The target is ribosomal protein S18 acetylase RimI from Paenibacillus.

Target sequence: MLRLRKPKRDDPLIYKLIVKELIPQSHLQWDQQQILDDLPDRLGEGVTYVETTRGRFMGFIHVFKHQENLVIDMLAVDSRYQGTGIGSKLLEKAEHYGLLKKCRQSVLLSDYGNEQAKRFYLRHGYHIARFLPSVICYEMTKKL

Starting nanobody, numbered sequentially along its chain: EVQLVESGGGLVQAGGSLRLSCVASGIRVRLNILAWYRQPPGNERDWVATIFRFFTRYADSVKGRFTVSRDNAKNTLYLQMNSLEPEDTATYYCWDENNEIWGQGTLVTVSS

Every structure and outcome here is a computer prediction, and none has been measured.

We begin with the starting nanobody as our template, meaning the best design so far, and change R to D at position 53, in CDR2. This arginine forms a salt bridge and a backbone hydrogen bond with the target's D73, but also lies against the like-charged R42. The variant's predicted affinity is lower than the template's. D53 pairs with R42, only to face a like charge in D73, while the binder's R30 loses its bonds to D38 and R42. The reversal seems to trade one repulsion for another and unsettle a neighbour, so we keep the arginine.

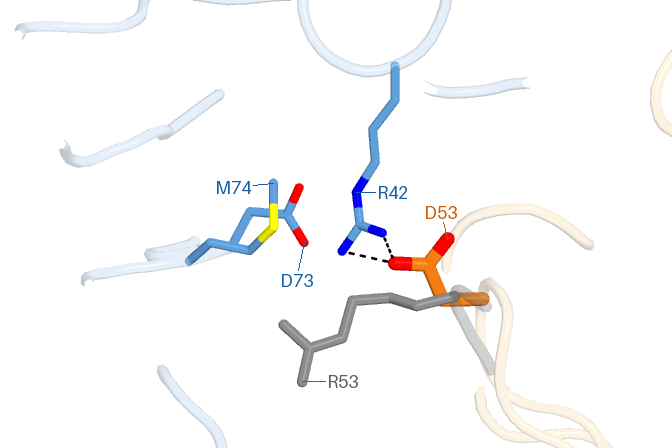
R to D at position 53 beside the target's R42, D73 and M74, with the old side chain gray, the new one orange and target residues blue. Here and below, any dashes link polar atoms that lie close in one sampled model; some don't hold up in repeat predictions, and the text doesn't count them.

Next is E to K at position 100, in CDR3, where the glutamate makes a salt bridge with the target's R130. With this edit, binding is expected to be greatly improved. K100 now sits near a like charge, so the local contacts don't explain the gain. Elsewhere, the binder's R30 settles against D38 and D41 and gains a salt bridge to D41, while I33 loses contact with V135 and T50 with S134. Perhaps giving up the old pairing lets the nanobody seat itself better. This variant becomes the template.

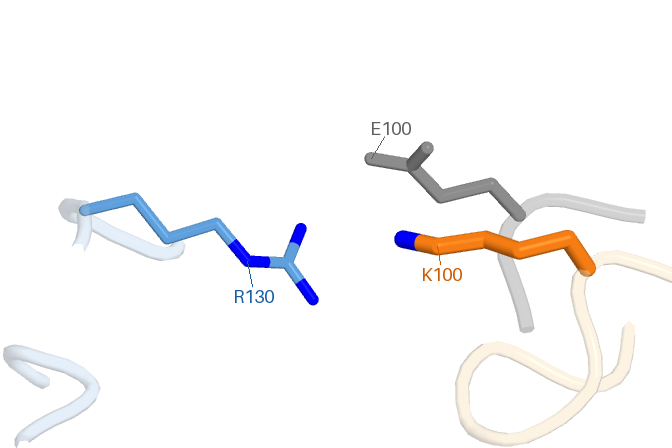
E to K at position 100, with the target's R130.

Now we try R to G at position 53. In the new template, the arginine rests against the target's R42, D73 and M74 and hydrogen-bonds to the backbone of D73. The glycine variant is predicted to bind less strongly. G53 only grazes Q34 and R42, which suggests that the position needs a side chain long enough to reach D73. The template stands.

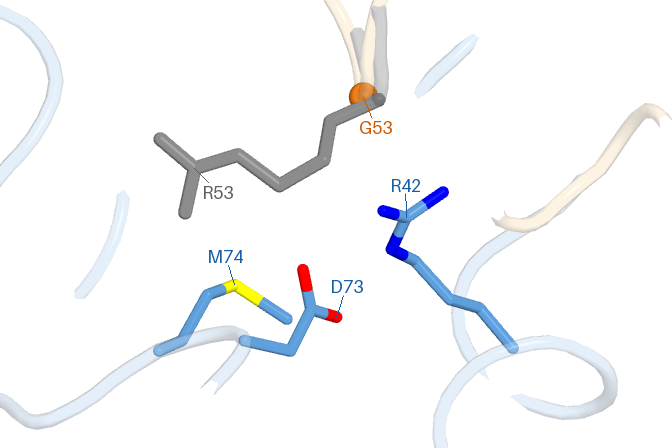
R to G at position 53, with the target's R42, D73 and M74.

One residue along, we change F to Y at position 54. The phenylalanine nestles among the target's I35, L39, R42 and M74. The predicted effect on binding is strongly unfavorable. The variant cannot be placed on the target with any confidence, so we have no new contacts to inspect. A plausible reading is that this largely greasy pocket has no room, or no hydrogen-bonding partner, for the added hydroxyl. We keep F54.

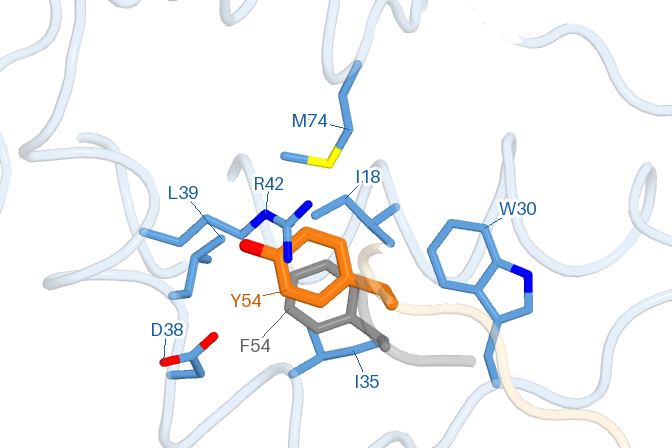
F to Y at position 54, with target residues including I35, L39, R42 and M74.

Back in CDR3, the edit is N to H at position 98, where the asparagine just brushes the target's H66. Predicted affinity is similar to the template's. The histidine does lie more fully against H66, but extra contact at this spot appears to be worth little, and the edit is not carried forward.

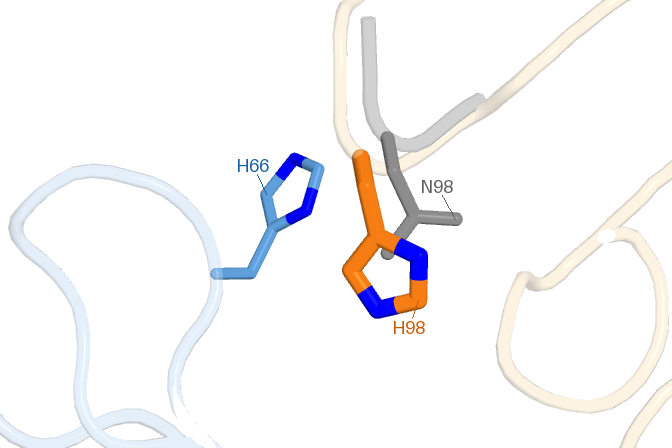
N to H at position 98, with the target's H66.

We move to CDR1 for R to F at position 30. This arginine makes salt bridges with the target's D38, D41 and E45, along with a backbone hydrogen bond to R42. If this edit were made, we would expect the modelled binding to be compromised. F30 keeps the backbone bond and leans on R42 and E45, and the binder's F54 picks up contact with D38, but the salt bridges are gone. A neutral ring is likely a poor substitute for a positive charge in such an acidic patch. R30 stays.

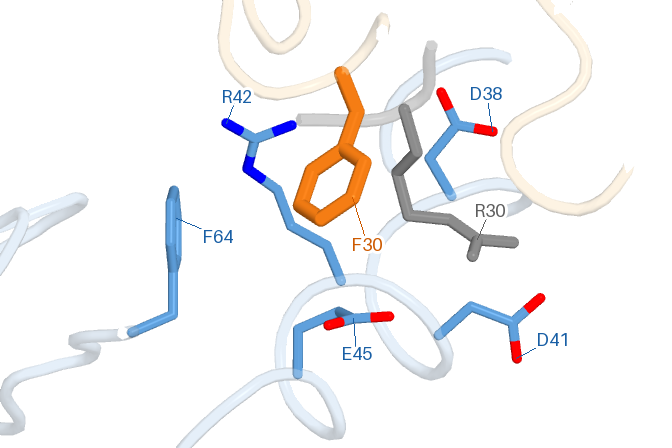
R to F at position 30, with the target's D38, D41, R42, E45 and F64.

Close by, we change R to Y at position 28, whose arginine forms a salt bridge with the target's E45. The tyrosine variant is predicted to bind far less strongly. Y28 lies against H66 instead, and the effects spread. The binder's I33 gains contact with L132 and V135, but R30 loses its bridge to D38 and its close fit against D38 and D41, and R53 is left near the like charge of R42. We can infer that R28 helps hold the loop in register with the acidic patch. The template is unchanged.

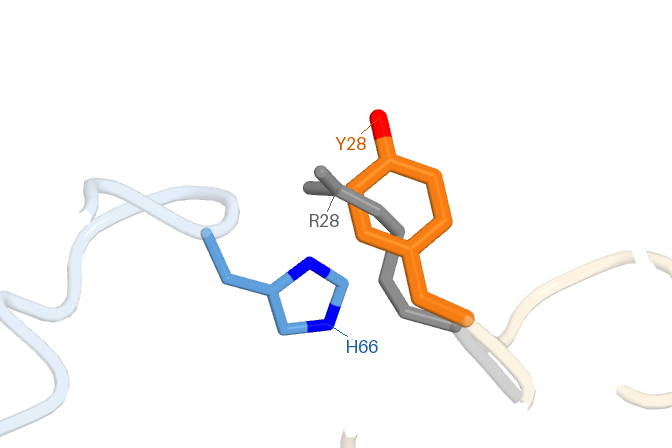
R to Y at position 28, with the target's H66 and the old binder laid onto the new pose.

In CDR2 we try R to N at position 57. The arginine lies along the target's L28 and I136 and hydrogen-bonds to the backbone of P133. The predicted effect is favorable. N57 keeps the contact with L28, lets go of I136 and bonds to the backbone of S134 instead. A short amide may serve this target loop with less flexibility to give up than a long arginine. We adopt it, so the template now carries K100 and N57.

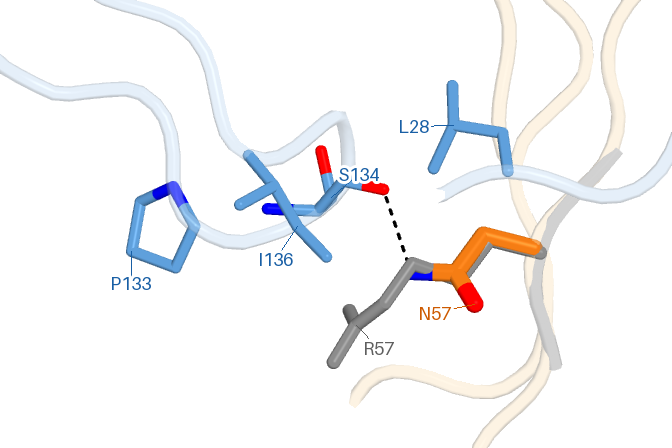
R to N at position 57, with the target's L28, P133, S134 and I136.

The next step is L to F at position 31, in CDR1, where the leucine sits against the target's R42, E45 and F64. This variant's predicted affinity is lower. The ring touches those same residues, while elsewhere the binder's T50 gains contact with S134, F54 gains I18, and R53 loses its close fit against D73. The extra bulk may be nudging the neighbouring loop without finding new partners of its own. We keep the leucine.

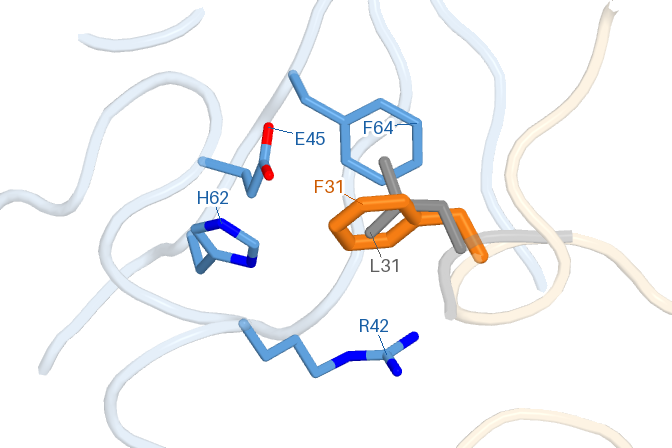
L to F at position 31, with the target's R42, E45, H62 and F64.

Beside it, we change N to H at position 32, a residue in only glancing contact with the target's H66. With this edit, binding is expected to be about the same. The histidine is just as marginal a contact, although the binder's R28 draws closer against E45. Neither side chain seems to engage the target enough to matter, and we leave N32 in place.

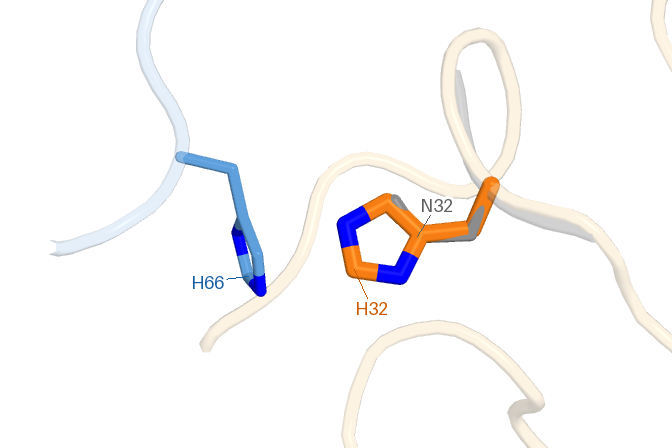
N to H at position 32, with the target's H66.

We return to F to Y at position 54, this time in the template carrying N57, where the phenylalanine contacts the target's I35, R42 and M74. The variant is predicted to bind much less strongly. Once again, no trustworthy arrangement of the complex emerges. Seeing this in both backgrounds supports the idea that the pocket cannot accommodate a polar tip on the ring. F54 is retained.

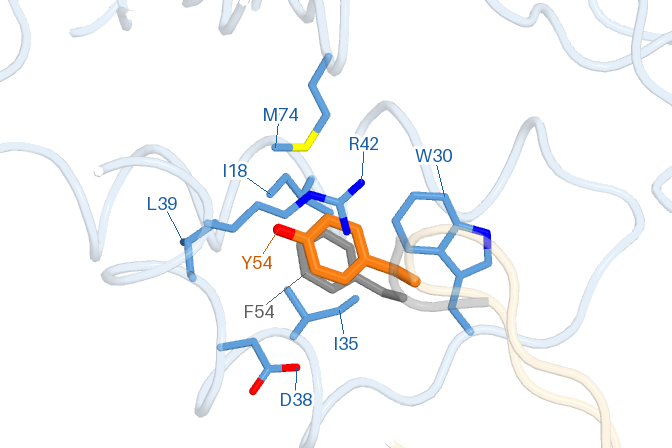
F to Y at position 54 in the N57 template, with target residues including I35, R42 and M74.

Now comes T to Q at position 56, in CDR2. The threonine's backbone hydrogen-bonds to the backbone of the target's Q29. The edit has essentially no predicted effect. Q56 preserves that bond and adds another to Q34. The main chain probably does the useful work here, and the new bond may do little more than replace one to water. The template keeps its threonine.

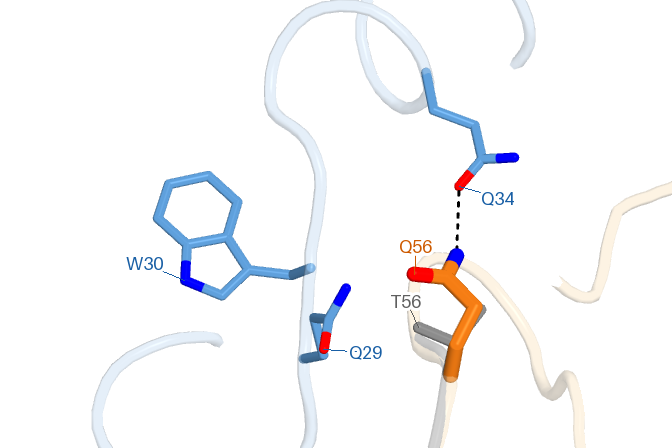
T to Q at position 56, with the target's Q29, W30 and Q34.

Further along the same loop, we change Y to P at position 58, where the tyrosine rests on the target's Q29. Predicted affinity is similar to the template's. Proline touches Q29 too, so this contact apparently does not depend on an aromatic ring. With nothing clearly gained, Y58 stays.

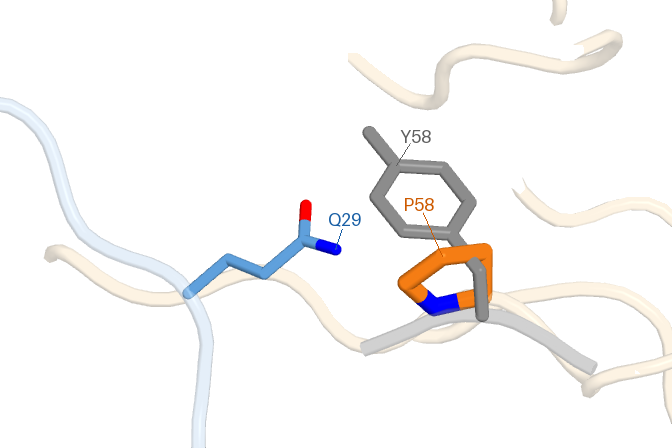
Y to P at position 58, with the target's Q29.

Next we try R to K at position 53. The arginine still lies against the target's R42, D73 and M74 and bonds to the backbone of D73. If this edit were made, predicted binding would be largely untouched. Lysine keeps the R42 contact and the hydrogen bond, though it no longer fits closely against D73 and M74, and the binder's L31 loses touch with R42. Taken with the aspartate and glycine results, this suggests that a long, positive hydrogen-bond donor is what counts. We stay with arginine.

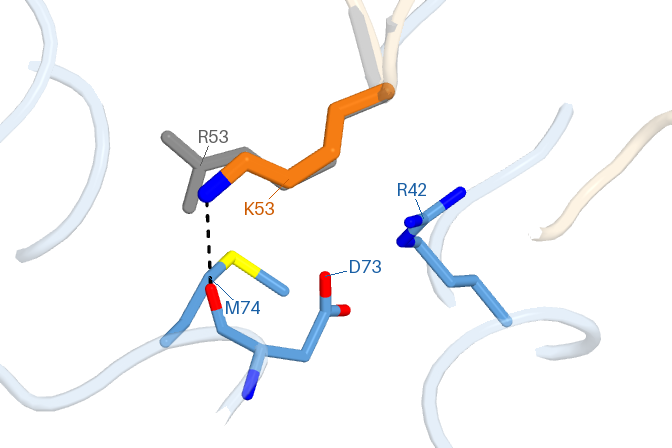
R to K at position 53, with the target's R42, D73 and M74.

We then revisit R to G at position 53, now alongside N57, with the arginine making those same contacts to the target's R42, D73 and M74. The glycine variant is expected to bind less strongly. As before, it comes only faintly into contact with Q34 and R42, and the bond to D73 disappears. Glycine evidently lacks the reach that lysine preserves, and the template stands.

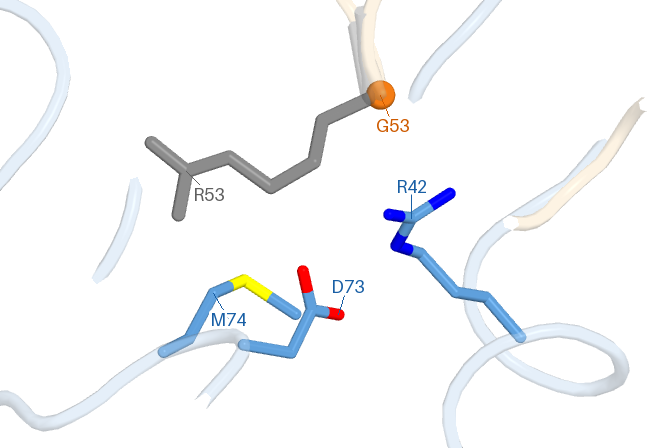
R to G at position 53 in the N57 template, with the target's R42, D73 and M74.

In CDR3 we change N to S at position 98. In the current template, this asparagine lies against the target's H66. The predicted effect on binding is neutral. Serine hardly reaches H66, while the binder's R28 moves closer against E45. Since histidine and serine both make little difference, contact with H66 from this position is probably dispensable. We keep N98.

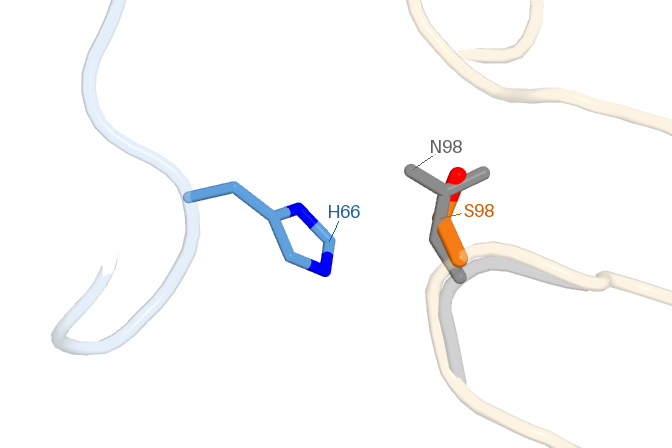
N to S at position 98, with the target's H66.

Back in CDR2, the edit is F to G at position 55, whose ring lies against the target's I23, S26, L28 and W30. The variant's predicted affinity is higher. Glycine itself only skims L28, Q29 and W30, but its neighbours gain. The binder's R53 and F54 both come to rest against W30, and F54 forms a backbone-to-backbone hydrogen bond with D31, while losing contact with M74. Removing the ring, or freeing the backbone, may let the tip of the loop settle more snugly. This variant becomes the template.

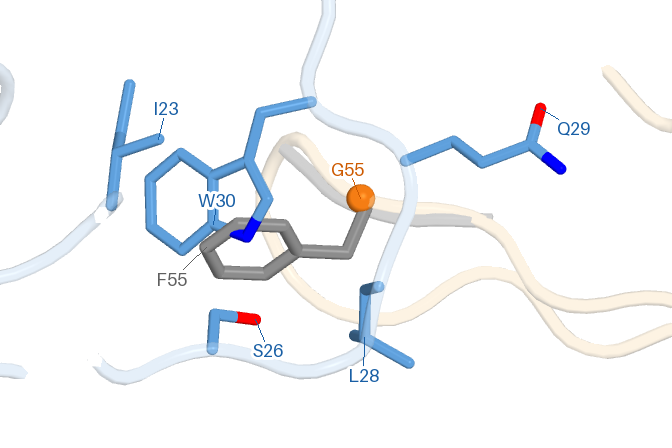
F to G at position 55, with the target's I23, S26, L28, Q29 and W30.

That gives us the best design of the run, which carries E to K at position 100, R to N at position 57 and F to G at position 55. It is predicted to bind far better than the starting nanobody, and its interface is modelled with confidence.

Final sequence: EVQLVESGGGLVQAGGSLRLSCVASGIRVRLNILAWYRQPPGNERDWVATIFRFGTNYADSVKGRFTVSRDNAKNTLYLQMNSLEPEDTATYYCWDENNKIWGQGTLVTVSS

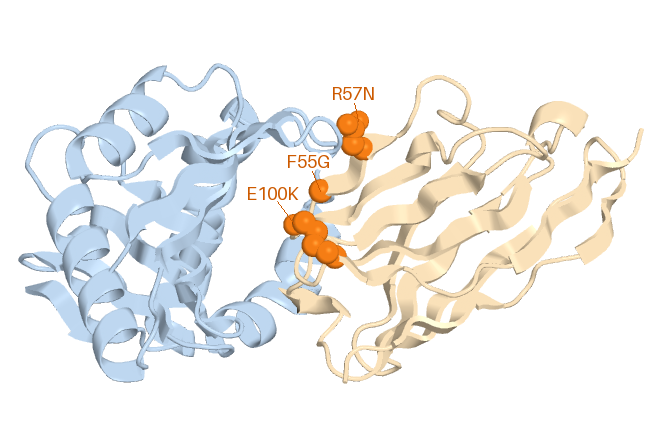
The whole final complex, with the target pale blue, the binder pale orange and the side chains that differ from the start as orange spheres.

So what does this target want from a binder? In CDR1, the predictions favor arginines at positions 28 and 30, facing the target's acidic D38, D41 and E45, and a modestly sized leucine at 31, against F64. In CDR2, they favor a long, positive side chain at 53 to reach the backbone of D73, and phenylalanine at 54 in the pocket lined by W30, I35, L39 and R42. Around that anchor, smaller residues do better: glycine at 55, and asparagine at 57 bonding to the backbone of S134. The binder's I33 and F52 add hydrophobic contact with L109, though neither was varied. At position 100, lysine is favored over glutamate, despite the nearby R130.

The predictions argue against a hydroxyl on the ring at 54, an acid or glycine at 53, and the aromatic replacements tried at 28, 30 and 31. Positions 32, 56, 58 and 98 tolerate the edits tried, and the added contacts from 56 and 98 bring no clear predicted gain. What the predictions favor is keeping the charged and hydrophobic anchors intact and giving them room to settle.